The target is a Rap1a immunity protein domain-containing protein from Betaproteobacteria.

Target sequence: MPHIHRSHFTWNLLRAAAAALALGLACNAASAMTLREMRALEKSDKKQGENYINYFLVGAMEGALEAHNQAVRNGAKPSICLNGRRLEPHMARSLFDTELKRNVGVYEADMSVQLVIANALTTVYAC

Starting antibody Fv, numbered sequentially along each chain: VH: QVQLQESGPGLVKPSQTLSLTCTVSAYSITGGVFWNWIRQHPGKGLEWIGYIDSRGSTNYNPSLKSRVTISRDTSKNQFSLKLSSVTAADTAVYYCAREGIQGFFDSWGQGTTLTVSS VL: DIQMTQSPSSLSASVGDRVTITCRASQNIRNYLAWYQQKPGKVPKPLIYSADMLQSGVPSRFSGSGSGTDFTLTISSLQPEDVATYFCHQDYSGDETFGAGTKLELK

Modelled complex:
């Protein structure tokens, strides 16, 4: 069952089981939150949906940075250079929003939120 | 590059159902965007009616929700508006429009005038 | 529902004037605000999206500013072809709404 417009993050036991299955299939086609799903959640549940999205974006930003740091430790050329700066959790939303609004026609509804924030990091903190 | 064209009857009697179709060219209706209906009453402002997204999910203006159905036909690359139980207050120019993920209407049809007259 | 209050409802200005049109949202809409221009007898045309981003092909004399609840469309030097009605629009909520419009005329 693909993504549904009514909600994605407030999940019962079935969704906990789906999350465990997605972790087991991470190398195949594990579903990331899409831009459509993010906007639908914001639009349908303003306070709770916005909080979920903000926390998700923090996790996505921190995960992208750690994945980048791991790649650099394994020999990749750096593409994110913080130059002593610390990424604060509240910056995740601003990075995401700026990347999205500056790139009309680049991002479509079925692209992942992770893609947007990873691109934002490499753009804002380019080496 | 994307083009939208409204079509419909022009004149509808009170209590009937208005039915309009938007034909989309140079872009697939299943693309990752939102397909909207918007209307403008004579000499007045714009009123959002609702949208259907690329997966068929709909969202409607609460003031019209009980009378509105938006649907799509992916084989014809079209989406449609049905508005039931029309009255003279539904007389307007009806536009279809594409809304990207940034949340603005980047392409509009030319509009079609609908008159509700007894 | 998020109400969008535009002001003024109409104004007259001379060529070369700086024109300011405002839009106020009844609640915080972040930057989910767009401006549209509708010339007489024509379809609306997007000018500004995400509160301050100029749409491709729109003259640089147009600019947008604001966030949260208070937003402004500015024309730095009015031209004759700018005679139009201007609408703001929010897409923050699932119940999208437009302002009532501002009719701009030449003196």
């Amino acid at each position: 069952m693909p993504h549904i417009h009514r909600s994605h993050f407030t999940w019962n036991l079935l969704r906990a089981a789906a999350a465990a299955l997605a972790l087991g299939l991470a190398c195949n086609a594990a579903s990331a939150m899409t831009l459509r799903e993010m906007r639908a959640l914001e639009k349908s549940d303003k306070k709770q949906g916005e909080n979920y999205i903000n926390y998700f974006l923090v996790g996505a930003m921190e995960g992208a940075l750690e994945a980048h740091n791991q790649a650099v430790r394994n020999g990749a050329k750096p593409s994110i250079c913080l130059n002593g700066r610390r990424l604060e959790p509240h910056m995740a939303r601003s990075l995401f929003d700026t990347e999205l609004k500056r790139n009309v026609g680049v991002y479509e509804a079925d692209m992942s939120v992770q893609l947007v924030i990873a691109n934002a990091l490499t753009t804002v903190y380019a080496c | 590059q994307v083009q939208l064209q409204e079509s419909g009857p022009g004149l509808v009697k009170p209590s009937q159902t208005l039915s309009l179709t938007c034909t989309v060219s140079a872009y697939s209706i299943t693309g990752g965007v939102f397909w909207n209906w918007i209307r403008q009453h004579p000499g007045k402002g714009l009123e959002w009616i609702g949208y259907i997204d690329s997966r068929g999910s709909t969202n409607y203006n609460p003031s019209l929700k009980s009378r509105v159905t938006i649907s799509r036909d992916t084989s014809k690359n079209q989406f449609s508006l049905k508005l039931s139980s029309v009255t003279a207050a539904d007389t307007a120019v009806y536009y279809c429009a594409r809304e990207g993920i940034q949340g603005f209407f980047d392409s509009w049809g030319q509009g079609t005038t609908l008159t509700v007259s007894s | 529902d998020i109400q969008m209050t535009q002001s003024p409802s109409s104004l007259s200005a001379s060529v070369g004037d700086r024109v300011t049109i405002t839009c106020r949202a009844s609640q915080n809409i972040r930057n989910y605000l767009a401006w549209y221009q509708q010339k007489p007898g024509k379809v609306p045309k997007p000018l500004i999206y995400s509160a301050d981003m100029l749409q491709s092909g729109v003259p640089s004399r147009f600019s947008g500013s604001g966030s949260g609840t208070d937003f402004t469309l500015t024309i730095s030097s009015l031209q004759p072809e700018d005679v139009a009605t201007y609408f703001c629009h929010q897409d923050y909520s699932g119940d999208e709404t437009f302002g009532a419009g501002t009719k701009l005329e030449l003196k």

All structures and changes in binding described here were predicted by computation, and none was confirmed by measurement.

With heavy T58N, the antibody was predicted to bind just like the starting design, the initial reference. Neither threonine nor asparagine at this CDR-H2 position made steady contact with the target, which probably explained the indifference. The replacement was not kept.

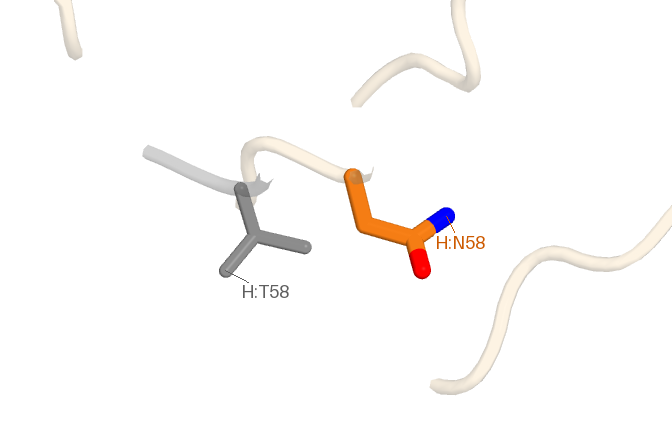
Heavy T58N, with no target residue near enough to draw; close-ups show old side chains in gray, new ones in orange and target residues in blue. Throughout, dashed lines are the polar contacts of just the one model drawn; the description keeps to bonds found in a majority of the models.

The heavy G32N + light Y92I + light E96A variant showed poorer predicted binding and was dropped. In CDR-H1, asparagine traded glycine's backbone hydrogen bond with target A109 for contacts with target A109 and D110. In CDR-L3, isoleucine gave up tyrosine's contacts with target K46 and E50, making only a backbone hydrogen bond to target R39. Alanine lost the salt bridge to target K43, although heavy E99 picked up that lysine. The lost polar contacts may have mattered, but no single replacement could be blamed.

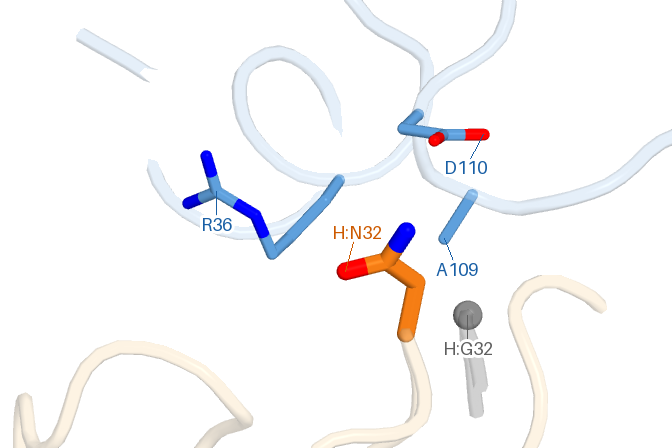
Heavy G32N with target R36, A109 and D110.

The light S93D variant was compared with the reference, and its predicted binding was judged equivalent. This CDR-L3 serine had only grazed target K43 and K46, whereas aspartate formed a salt bridge with K46. Exposed charge pairs often barely repay the cost of shedding water, as may have happened here. Serine stayed.

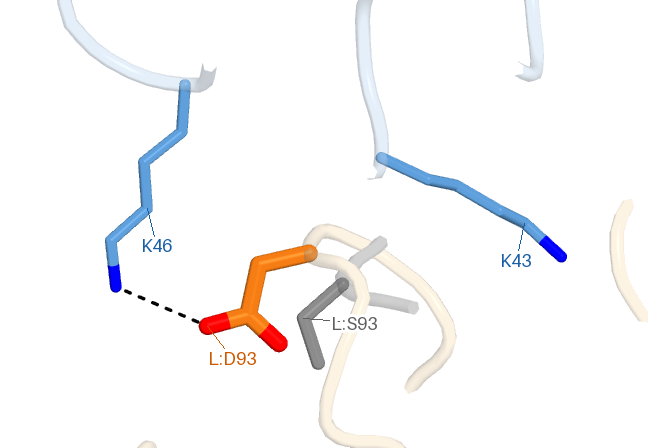
Light S93D with target K43 and K46.

With heavy E99D, the antibody was predicted to bind more tightly. The CDR-H3 glutamate had no steady partner, but the shorter aspartate formed a salt bridge with target K43. Heavy F34 also settled against target R39, A40 and K43, while heavy G32 lost its bond to target A109 and heavy R55 moved away from the like-charged target R36. The gain plausibly came from this wider adjustment as well as the new bridge. This variant became the reference.

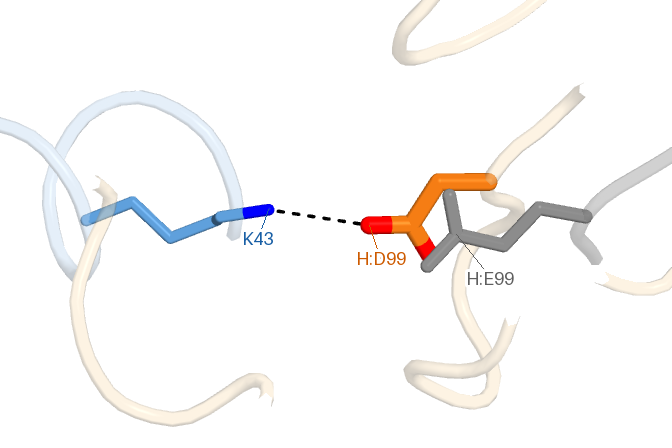
Heavy E99D with target K43.

The heavy V33Y + heavy I101A + light R30K variant showed far poorer predicted binding and was discarded. In the reference, heavy V33 in CDR-H1 had barely reached the target, heavy I101 in CDR-H3 had rested against target L35, Y107 and A109, and light R30 in CDR-L1 had paired with target E42, E50 and D97. The variant could not be placed reliably, so its contacts were unknown. Removing hydrophobic bulk with alanine was one possible cause among the three changes.

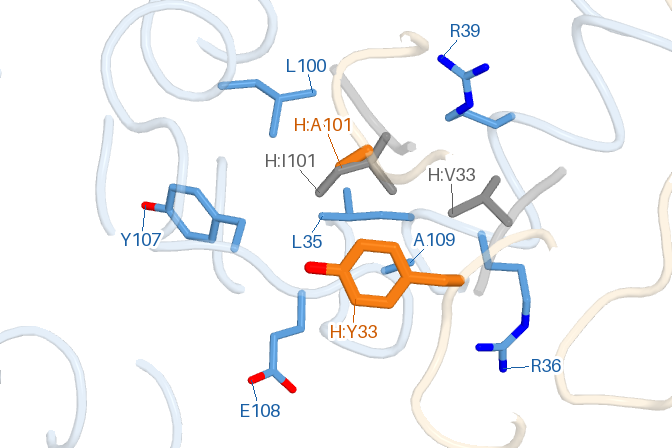
Heavy I101A and V33Y with target L35, R36, R39, L100, Y107, E108 and A109.

When heavy G32E + heavy D53Y + heavy S54Q was set against the reference, its predicted binding was judged far worse. Glutamate replaced glycine's backbone hydrogen bond to target R36 with a salt bridge. In CDR-H2, tyrosine reached target A40 where aspartate had lacked a steady contact, while glutamine lost serine's hydrogen bond to target R36 and only brushed target E37. These contacts did not explain so large a loss, though three bigger side chains may have crowded the site. None was kept.

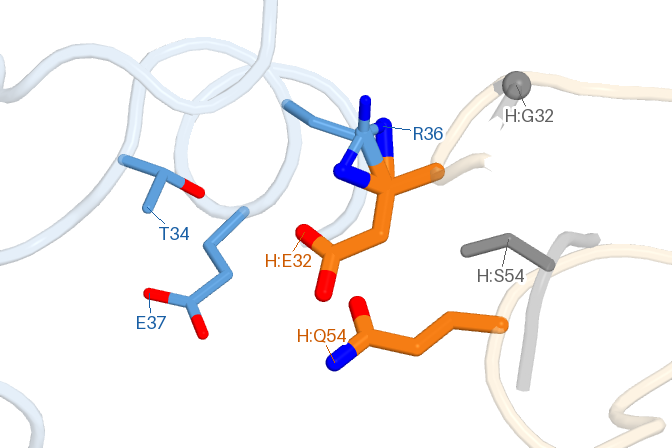
Heavy G32E and S54Q with target T34, R36 and E37, the old binder laid onto the new pose.

With heavy Q102Y, the antibody was expected to bind much as the reference did. Like glutamine, this CDR-H3 tyrosine hydrogen-bonded to the backbone of target L100 and lay against target V104. Its added packing on target L100 brought no evident benefit, suggesting that either hydrogen-bond donor would serve. Glutamine remained.

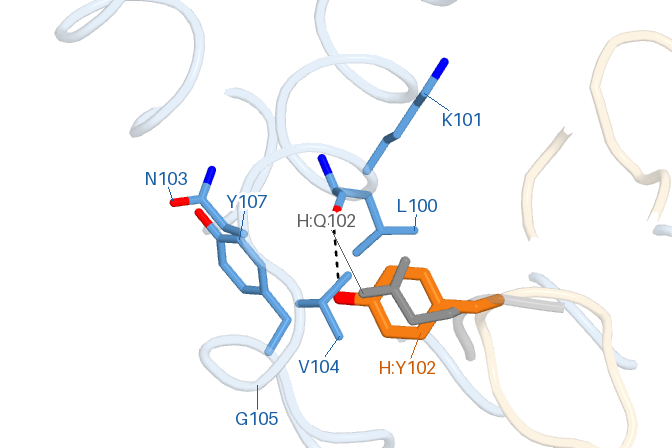
Heavy Q102Y with target L100, K101, N103, V104, G105 and Y107.

The heavy Y51R variant showed unchanged predicted binding. The CDR-H2 tyrosine had hardly touched target K43, whereas arginine brought a like charge against it. The bridge from heavy D99 to that lysine disappeared, as did contacts between light Y92 and target K46. The contacts did not explain why this cost nothing, and they cautioned against crediting the heavy D99 bridge alone for the earlier gain. Tyrosine was retained.

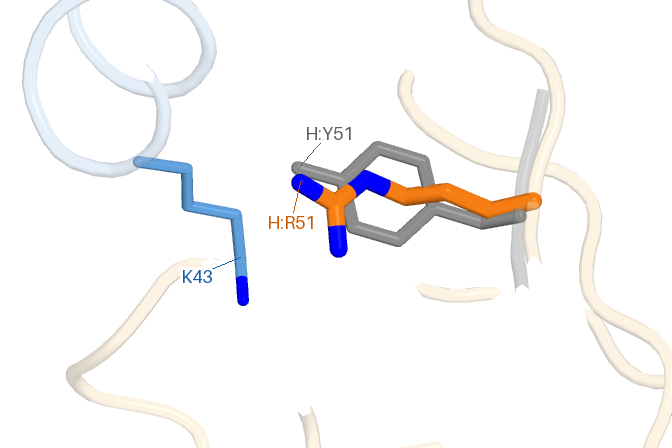
Heavy Y51R with target K43.

The light Y92K variant was weighed against the reference, and its predicted binding was judged better. The CDR-L3 tyrosine had contacted target K46 and hydrogen-bonded to target E50. Lysine instead formed salt bridges with target D45, in a loop, and E50, in a helix, while light R30 let go of E50. A flexible, positive side chain apparently suited this acidic pair better than a neutral ring. This became the new reference.

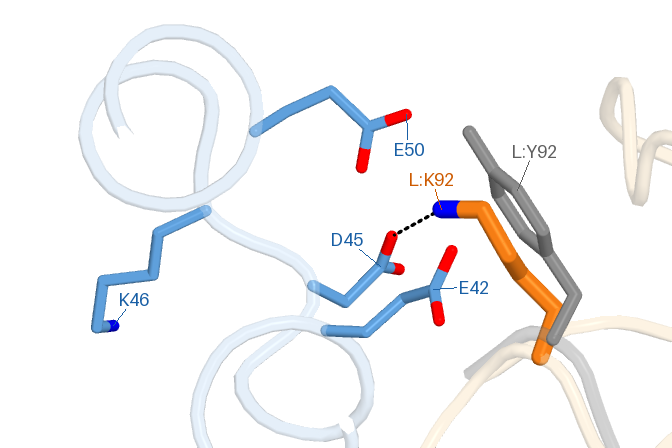
Light Y92K with target E42, D45, K46 and E50.

With light Y32K, the antibody was predicted to bind more loosely. The CDR-L1 tyrosine had packed against target R39 and E42 and hydrogen-bonded to E42, but lysine scarcely reached that glutamate. Heavy I101 and light D91 also lost contacts with target R39, although heavy D99 and G100 gained some. The ring seemed to provide a fit that a positive charge could not replace, so it stayed.

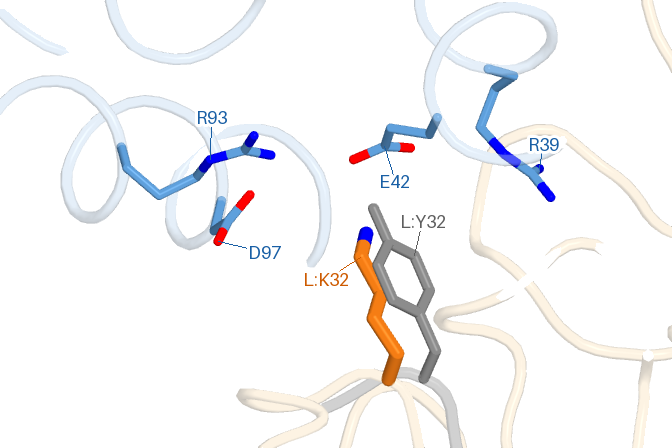
Light Y32K with target R39, E42, R93 and D97.

The heavy I101A + heavy Q102F + light S93N variant showed far poorer predicted binding and was set aside. The pose shifted, and alanine touched only target R36, where isoleucine had covered target L35, R39, Y107 and A109. Phenylalanine, lacking a side-chain donor, lost the bond to the target L100 backbone and moved to target L35. Asparagine met target K46, where serine had made only glancing contacts. Heavy I101A had now appeared in two large losses, which made it suspect without isolating its effect.

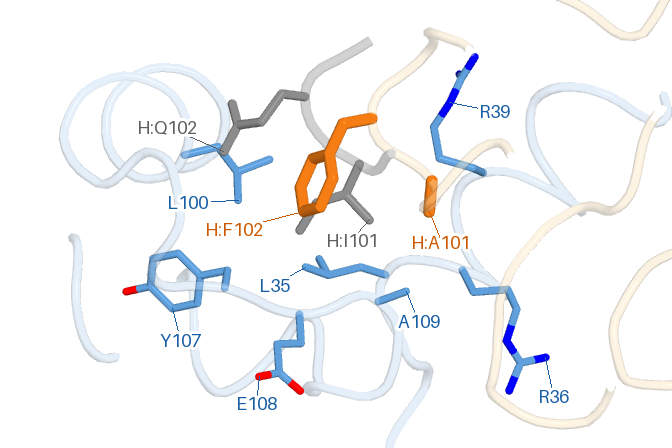
Heavy I101A and Q102F with target L35, R36, R39, L100, Y107, E108 and A109.

Light D52I was compared with the reference, and its predicted binding was judged worse. The CDR-L2 aspartate had formed a salt bridge with target K101, while isoleucine found no steady partner. Light R30 also exchanged target D97 for E50. The helical lysine appeared to favor an acidic neighbor, and aspartate was kept.

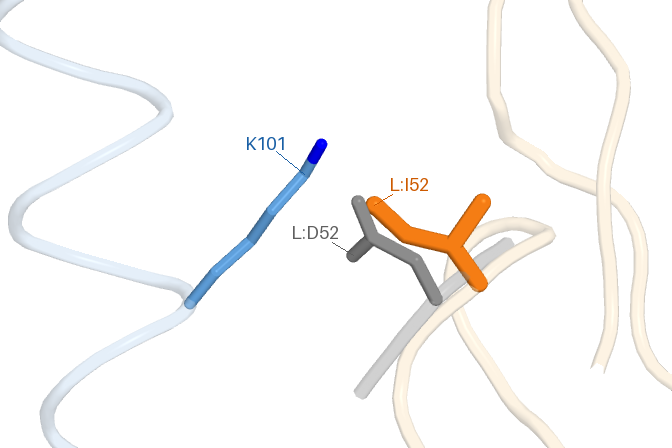
Light D52I with target K101.

With heavy G31S + light N31I + light D95L, the antibody was predicted to bind more tightly. In CDR-H1, serine preserved glycine's backbone hydrogen bond to target R36. In CDR-L1, isoleucine packed against target D97, where asparagine had merely skimmed target K101, and neighboring light Y32 gained a hydrogen bond to target R93. Neither residue at light 95, in CDR-L3, contacted the target steadily. A closer CDR-L1 fit was a plausible reason, but the credit could not be divided. All three replacements entered the reference.

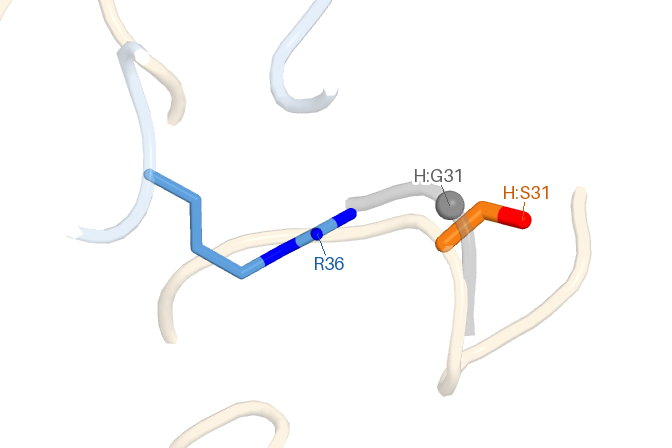
Heavy G31S with target R36.

The light D52S + light S93W + light E96W variant showed far poorer predicted binding and was not adopted. It removed the acids that had paired with target K101 and K43, and put a bulky ring where serine had touched target D45. No reliable pose emerged, so lost charge pairing and crowding in CDR-L3 remained only possible explanations.

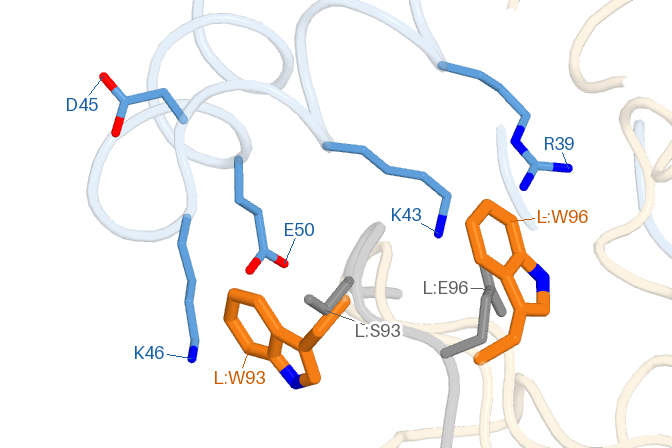
Light S93W and E96W with target R39, K43, D45, K46 and E50.

The best design carried heavy G31S + heavy E99D + light N31I + light Y92K + light D95L. It had a confidently modelled interface and was predicted to bind far better than the start.

Final sequence: VH: QVQLQESGPGLVKPSQTLSLTCTVSAYSITSGVFWNWIRQHPGKGLEWIGYIDSRGSTNYNPSLKSRVTISRDTSKNQFSLKLSSVTAADTAVYYCARDGIQGFFDSWGQGTTLTVSS VL: DIQMTQSPSSLSASVGDRVTITCRASQNIRIYLAWYQQKPGKVPKPLIYSADMLQSGVPSRFSGSGSGTDFTLTISSLQPEDVATYFCHQDKSGLETFGAGTKLELK

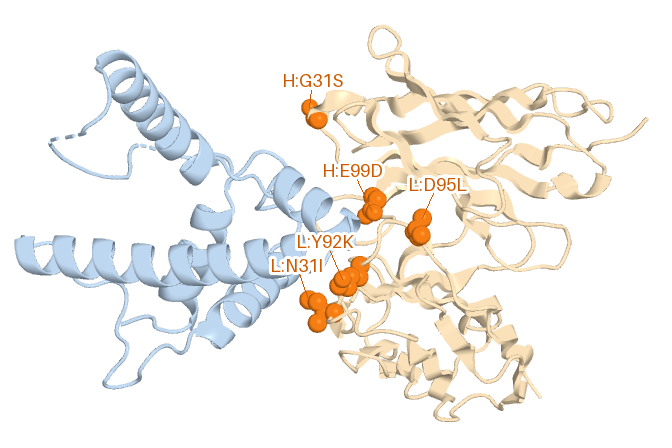
The final complex, with the target in pale blue, the binder in pale orange and side chains that differ from the start as orange spheres.

Overall, the predictions favored charges matched to each part of this target. Acids at heavy 99, light 91 and light 96 surrounded target K43, with aspartate preferred at heavy 99. An aspartate at light 52 met target K101, and a lysine at light 92 spanned target D45 and E50. Packing came from heavy F34 against the target helix bearing R39 and K43, hydrophobic heavy I101 between target L35 and the loop at Y107 to A109, and aromatic light Y32 against target R39 and E42. Heavy 102 accepted either donor tried toward the target L100 backbone.

The predictions argued against losing the light 32 ring or the light 52 acid. Less certainly, because these changes came in groups, they disfavored shrinking heavy I101, removing the light 96 acid, or enlarging heavy G32 and S54 beside target R36. An added contact alone, as at light 93 or heavy 102, did not ensure better predicted binding.